# Substitutions in a nanobody against PqqA binding protein

The target is the PqqA binding protein of Pseudomonas entomophila.

Target sequence: MSFDRQQVPAWRPGYRFQYEPAQKGHVLLYPEGMIKLNDSAGLIGGLIDGQRSVAAIIDELQQQFPGVPEVADDIEQFMEVARAEHWITLA

Starting nanobody, numbered sequentially along the chain: EVQLVESGGGLVQPGGSLTLSCAASGFTISKLTMAWYRQAPGKKRELVAGILPNMFEAYMDSVKGRFTISRDNAKNSVYLQMNSLRAEDTAVYYCATDIGGSPSVSESKLDLWGQGTLVTVSS

Predicted starting complex, target first:
């Protein structure tokens, strides 16, 4: 799927991204429940700030993981899931 | 020809444990979002837990820390481990997915549902 990388993700109101020691990982907390993210999803989620575009997130993680060619695809998959699940807005 | 079949329901005492299974036939679940829903008498059906492999596990607040969703690709099955059961967990439990591969656990996006398995938590 083609993705517009100029879009800027932001957490929807009511979602709180945080590290949770009891889960040994990152979670999204919202009034009705909890989403436990795997390690890759947690790294991507940590860069969502309502100002950084998807392209900027890709660039930053590619610099952190220069030997991993699938980083961009993983980030776009995360954004598609997060949009479909209504965790984020994309502007 | 495609179906989901839940099993493992039954009568259990408060504080007990139960494992529900959901076996898929006619299609492969390894890359699909799978969800457990439950419906108590007189109540709307509600999400209990969902899983998207290599991405996330979702849990409703009242079951976090007590229930765990998992998947076994070799058996083409998904499971719900239920610990520290309470009377409020009494319900028919349904397994569901979207055959088309939507990554959503939302009820309106899930197009294939099992028949359900009854869990009764009573002393």

Every structure and outcome here is a model's prediction, and none is a laboratory measurement.

## 1. Binder positions 56 and 58

What follows from changing phenylalanine 56 to valine and alanine 58 to serine, both in CDR2?

The mutant is far less likely to bind, by the model. Phe56 rests against target Ile35, Val81 and Trp87, while Ala58 only grazes target Met34 and Ile35. The mutant cannot be placed reliably; losing the ring is a plausible cause, though neither substitution is isolated.

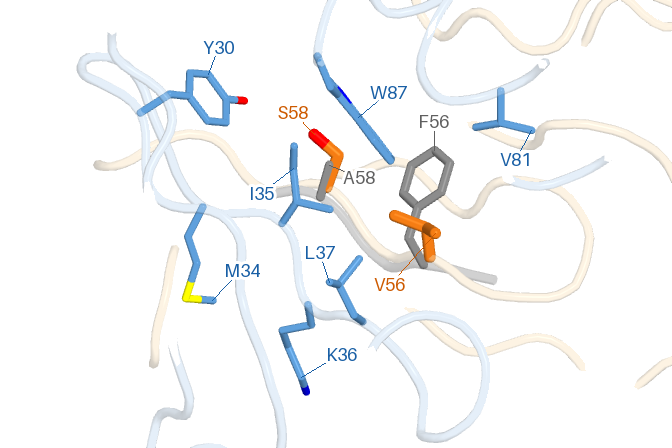
Phenylalanine 56 to valine and alanine 58 to serine near target Ile35, Val81 and Trp87, with old side chains gray, new ones orange and target residues blue. Throughout, dashed lines are the polar contacts of just the one model drawn; the text follows the consensus of the predictions, so the two can differ.

## 2. Binder positions 55 and 56

How do methionine 55 to threonine and phenylalanine 56 to glutamate fare?

They bring a large predicted loss. Met55 lies against target Gln77, Phe78 and Val81, beside the patch under binder Phe56. No dependable arrangement emerges, perhaps because a short polar group and a charge suit this greasy surface poorly.

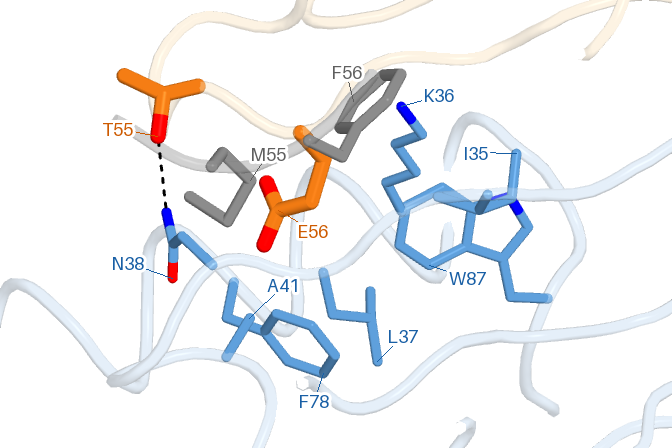
Methionine 55 to threonine and phenylalanine 56 to glutamate near target Ile35, Phe78 and Trp87.

## 3. Binder positions 55 and 105

What about methionine 55 to isoleucine with valine 105 to alanine in CDR3?

This is a far poorer predicted binder. The original residues make backbone hydrogen bonds to target Asn38 and Glu85, respectively; the mutant's contacts are uncertain. Branched isoleucine may fit worse than flexible methionine, but the alanine could also contribute.

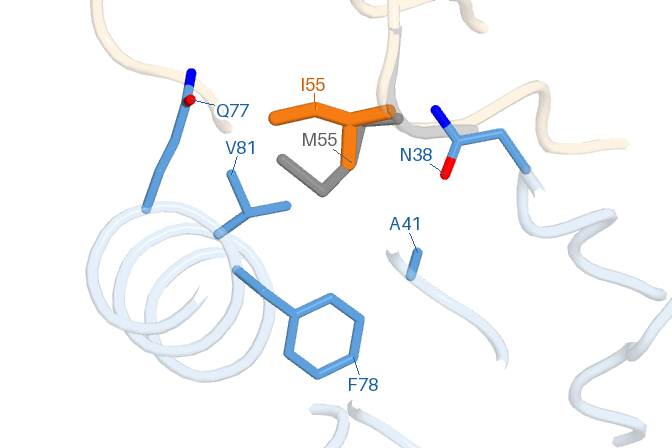
Methionine 55 to isoleucine near target Asn38, Phe78 and Val81.

## 4. Binder positions 54 and 103

What happens with asparagine 54 to threonine in CDR2 and proline 103 to histidine in CDR3?

The mutant scores above the starting design and becomes the parent sequence. Position 54 keeps its backbone bond to target Asn38, and 103 still meets target Val81. Nearby packing shifts, which may help: binder Leu52 gains target Glu85 and Trp87, while binder Met55 trades target Gln77 and Val81 for Ala41.

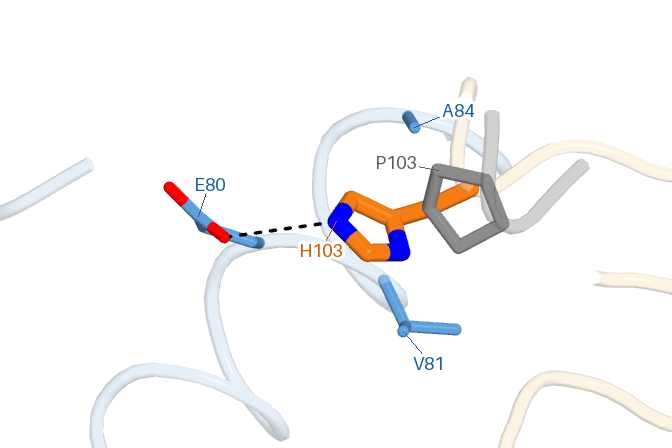
Proline 103 to histidine near target Glu80, Val81 and Ala84.

## 5. Binder positions 57 and 104

How do glutamate 57 to leucine in CDR2 and serine 104 to tyrosine in CDR3 compare?

They are predicted to destabilize the complex greatly. Glu57 pairs backbones with target Lys36, and Ser104 hydrogen-bonds to target Glu85. Without a trustworthy mutant structure, the cause stays open.

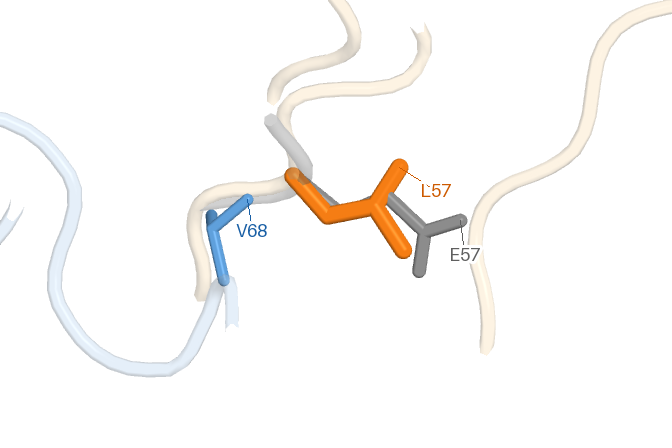
Glutamate 57 to leucine near target Val68, with the old binder overlaid on the new pose.

## 6. Binder positions 55 and 59

What comes of methionine 55 to aspartate and tyrosine 59 to isoleucine, both in CDR2?

The mutant scores far below the parent sequence. Met55 contacts target Ala41, Asp74 and Phe78, and Tyr59 lies along target Met34. The new placement is unreliable, but aspartate would plausibly sacrifice packing and repel target Asp74.

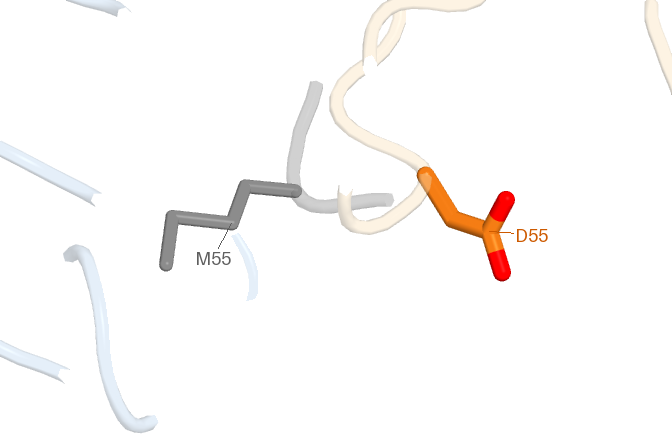
Methionine 55 to aspartate, with the old binder overlaid on the new pose and no target residue nearby.

## 7. Binder position 54

What does returning threonine 54 to asparagine do?

It gives a better predicted binder and is carried forward. Both residues bond to target Asn38 through the backbone, so the contacts do not explain the gain. Only His103 now differs from the start, so it earns the credit for the net improvement.

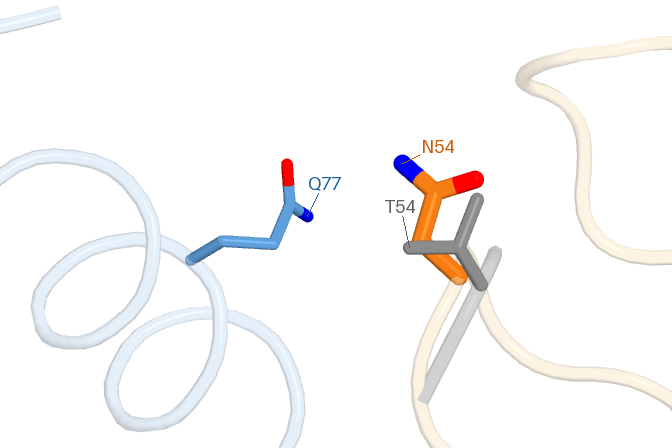
Threonine 54 to asparagine beside target Gln77.

## 8. Binder position 104

How does serine 104 to valine fare?

The predicted loss is large. Serine's hydrogen bond to target Glu85 gives way to packing against target Ala84 and Glu85, and binder Leu52 loses target Glu85 and Trp87. A nonpolar branch seems a poor neighbor for the carboxylate.

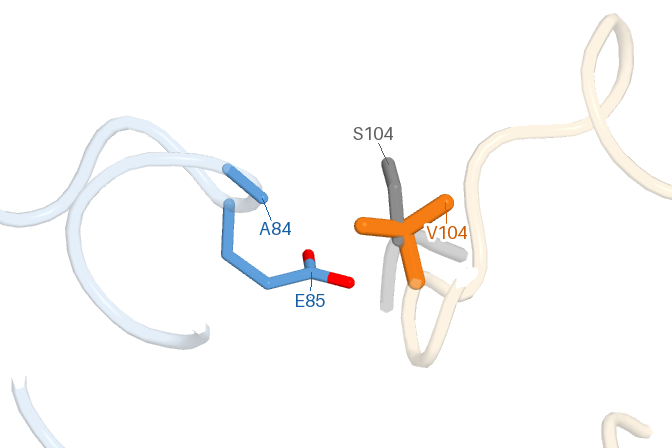
Serine 104 to valine beside target Ala84 and Glu85.

## 9. Binder positions 52 and 107

What about leucine 52 to tyrosine in CDR2 and glutamate 107 to leucine in CDR3?

A slight predicted gain makes this the parent sequence. Tyr52 keeps leucine's contacts with target Val81, Glu85 and Trp87 and adds a hydrogen bond to Glu85, although binder Asn54 loses its bond to target Asn38. Neither residue at 107 makes lasting contact, so tyrosine is the likelier, unproven, contributor.

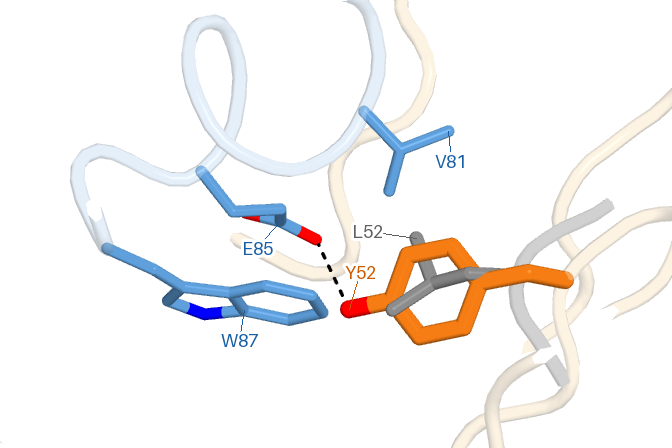
Leucine 52 to tyrosine near target Val81, Glu85 and Trp87.

## 10. Binder positions 56 and 59

What follows from phenylalanine 56 to valine with tyrosine 59 to asparagine?

By the model, binding becomes far less likely. Phe56 nestles among target Ile35, Leu37, Phe78, Val81 and Trp87, and Tyr59 leans on target Lys36. The mutant finds no convincing placement; valine probably underfills the hydrophobic pocket, though losing tyrosine may matter too.

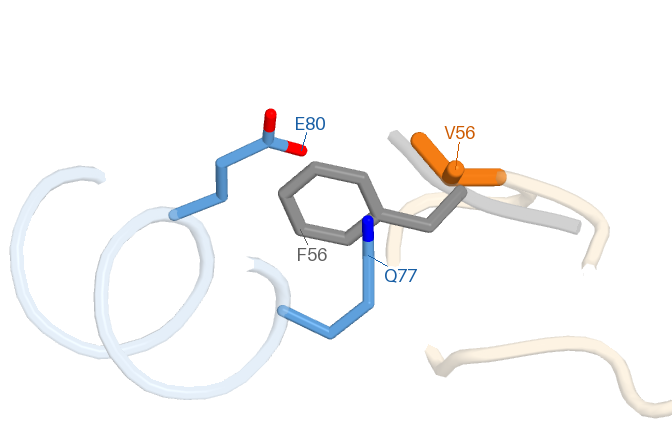
Phenylalanine 56 to valine near target Gln77 and Glu80, with the old binder overlaid on the new pose.

## 11. Binder position 58

What does alanine 58 to tryptophan do?

It scores about level with the parent sequence and is not kept. Where alanine hardly reaches the target, tryptophan presses on target Ile35 and hydrogen-bonds to target Tyr30. There appears to be room here, but added contacts bring no clear benefit.

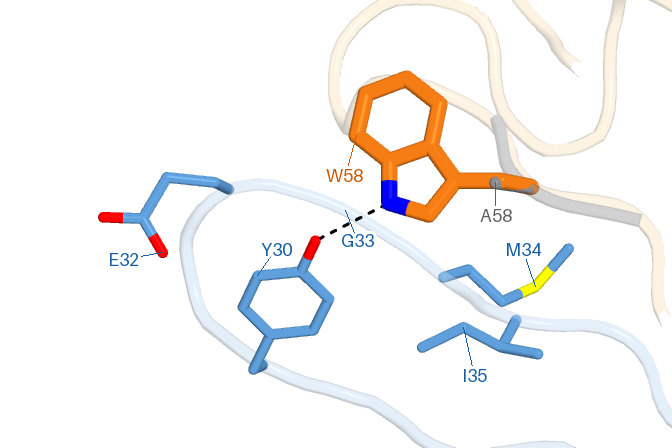
Alanine 58 to tryptophan near target Tyr30, Met34 and Ile35.

## 12. Binder positions 52 and 105

How do tyrosine 52 to histidine and valine 105 to lysine fare?

They make a poorer predicted binder. His52 merely brushes target Val81, giving up tyrosine's hold on target Glu85 and Trp87, and Lys105 lacks valine's backbone bond to Glu85. Either loss could be responsible.

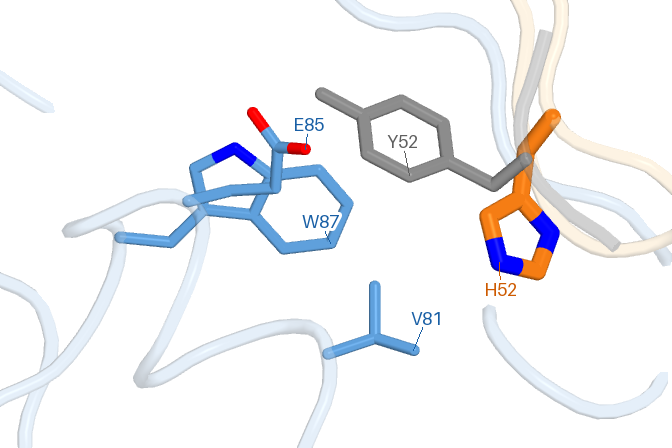
Tyrosine 52 to histidine near target Val81, Glu85 and Trp87.

## 13. Binder positions 58 and 103

What happens with alanine 58 to leucine and histidine 103 to proline?

The prediction hardly moves, and the parent sequence stays. Leu58 gains packing against target Ile35, while Pro103 loses histidine's contact with target Val81. The effects may cancel, or both may be small.

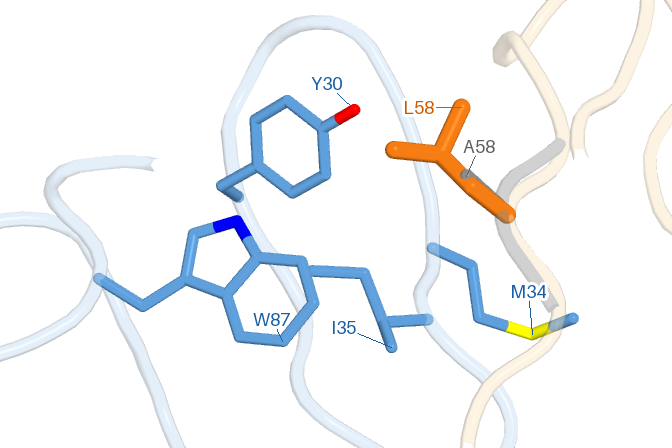
Alanine 58 to leucine near target Tyr30, Met34 and Ile35.

## 14. Binder position 104

What comes of serine 104 to leucine?

It is predicted to destabilize the complex. Leucine only skims target Val81 and cannot replace serine's hydrogen bond to target Glu85. As with valine, a greasy side chain seems ill suited here.

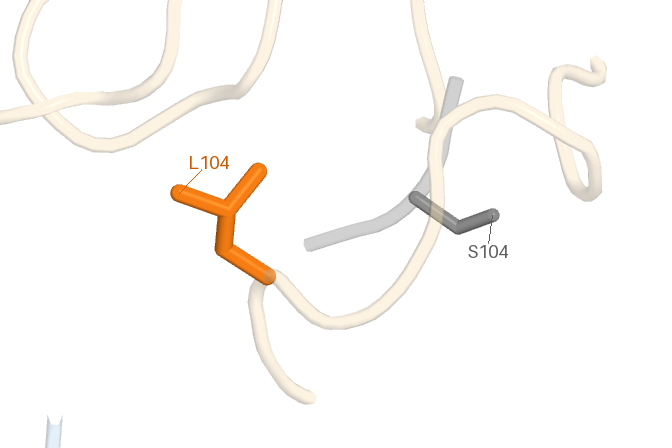
Serine 104 to leucine, with the old binder overlaid on the new pose and no target residue nearby.

## 15. Binder position 103

How does histidine 103 to lysine compare?

Predicted binding is about the same, so histidine stays. Lysine gives up target Val81 and scarcely reaches target Glu80, suggesting that histidine's contact is dispensable in this parent sequence.

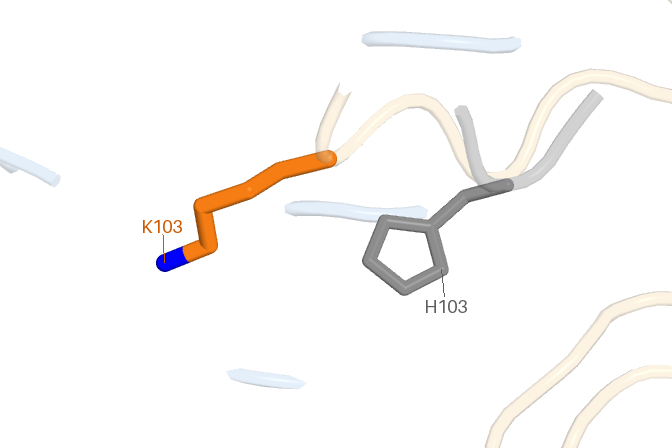
Histidine 103 to lysine, with the old binder overlaid on the new pose and no target residue nearby.

## 16. Binder positions 54 and 103

What about asparagine 54 to serine with histidine 103 to proline?

The mutant roughly ties with the parent sequence and is set aside. Serine preserves asparagine's hydrogen bond to target Gln77, and proline meets target Glu80. Target Glu85 loses its bond to binder Tyr52 but gains a backbone bond from binder Ser106, possibly compensating.

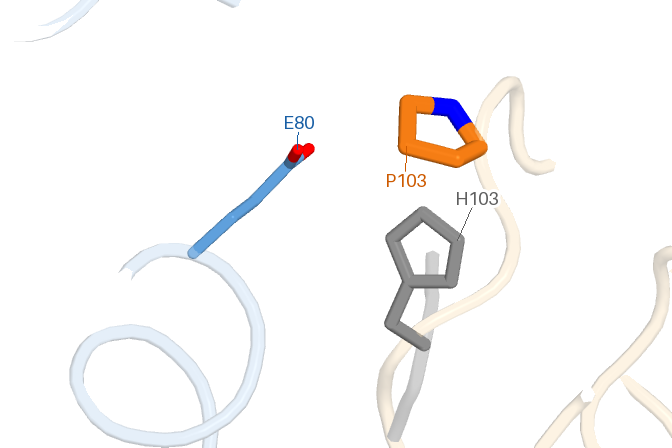
Histidine 103 to proline near target Glu80, with the old binder overlaid on the new pose.

## 17. Binder position 103

What does histidine 103 to alanine do?

There is no clear predicted change, and it is not adopted. Alanine loses the contact with target Val81 and makes no other lasting one. The contacts do not explain why histidine's earlier advantage has faded.

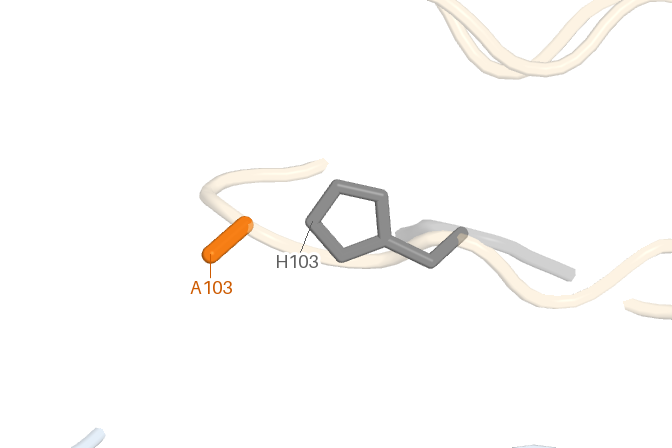
Histidine 103 to alanine, with the old binder overlaid on the new pose and no target residue nearby.

## 18. Binder positions 54 and 104

How do asparagine 54 to serine and serine 104 to histidine fare?

They score about even with the parent sequence, which stands. Ser54 still bonds to target Gln77. Target Glu85 loses its bonds to binder positions 52 and 104 but gains a backbone bond from binder Ser106. The Ser104 bond thus seems replaceable, at least with polar histidine in this pairing.

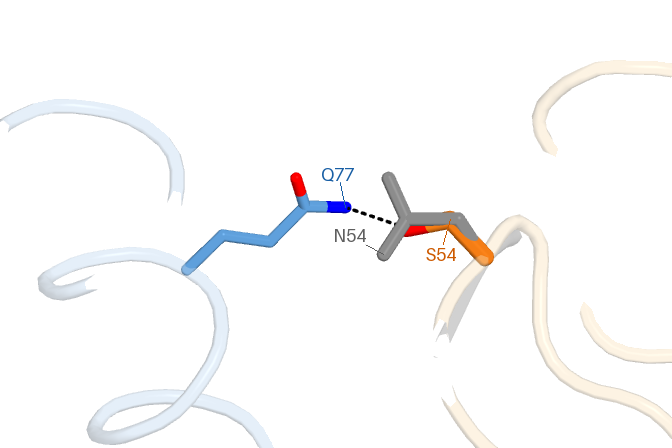
Asparagine 54 to serine beside target Gln77.

## 19. Binder position 55

What follows from methionine 55 to histidine?

The result is a slight predicted loss, so methionine stays. Histidine retains the backbone pairing with target Asn38 and contact with target Ala41 and Phe78, but replaces packing against target Asp74 with a hydrogen bond to its backbone. Flexible, nonpolar methionine may fit a little better.

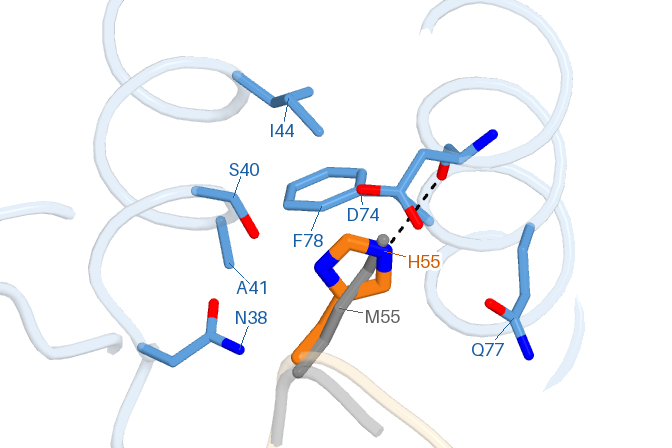
Methionine 55 to histidine near target Asn38, Ala41, Asp74 and Phe78.

## What this target wants from a binder

The best design is mutant 9: EVQLVESGGGLVQPGGSLTLSCAASGFTISKLTMAWYRQAPGKKRELVAGIYPNMFEAYMDSVKGRFTISRDNAKNSVYLQMNSLRAEDTAVYYCATDIGGSHSVSLSKLDLWGQGTLVTVSS

It carries leucine 52 to tyrosine, proline 103 to histidine and glutamate 107 to leucine. It scores far above the start, with a confidently predicted interface.

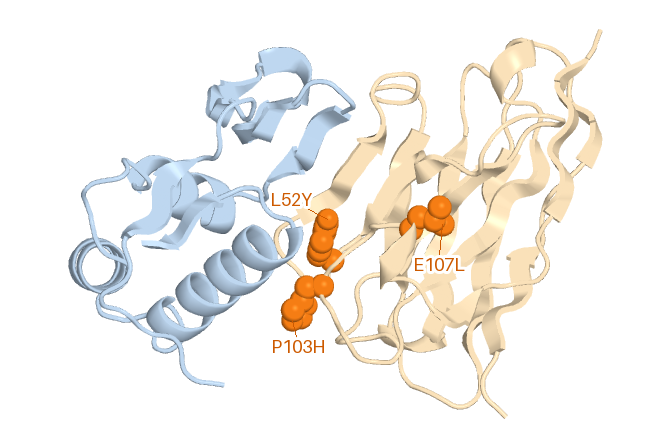
The final complex, with the target pale blue, the binder pale orange and the side chains that differ from the start as orange spheres.

The predictions favor a binder whose backbone at 55, 57, 59 and 61 pairs with target Asn38, Lys36, Met34 and Glu32. Alongside, they favor aromatic Phe56 in the hydrophobic pocket and flexible Met55 against target Phe78. Around target Glu85, they prefer tyrosine or leucine at 52, a polar residue such as serine at 104, and the backbone bond of Val105. At 54, asparagine is preferred to threonine, and serine appears acceptable. Positions 58 and 103 tolerate varied side chains in the best design.

The predictions argue against valine or leucine at 104. They also disfavor smaller or acidic residues at 56 and branched or acidic ones at 55, although that evidence comes only from paired substitutions.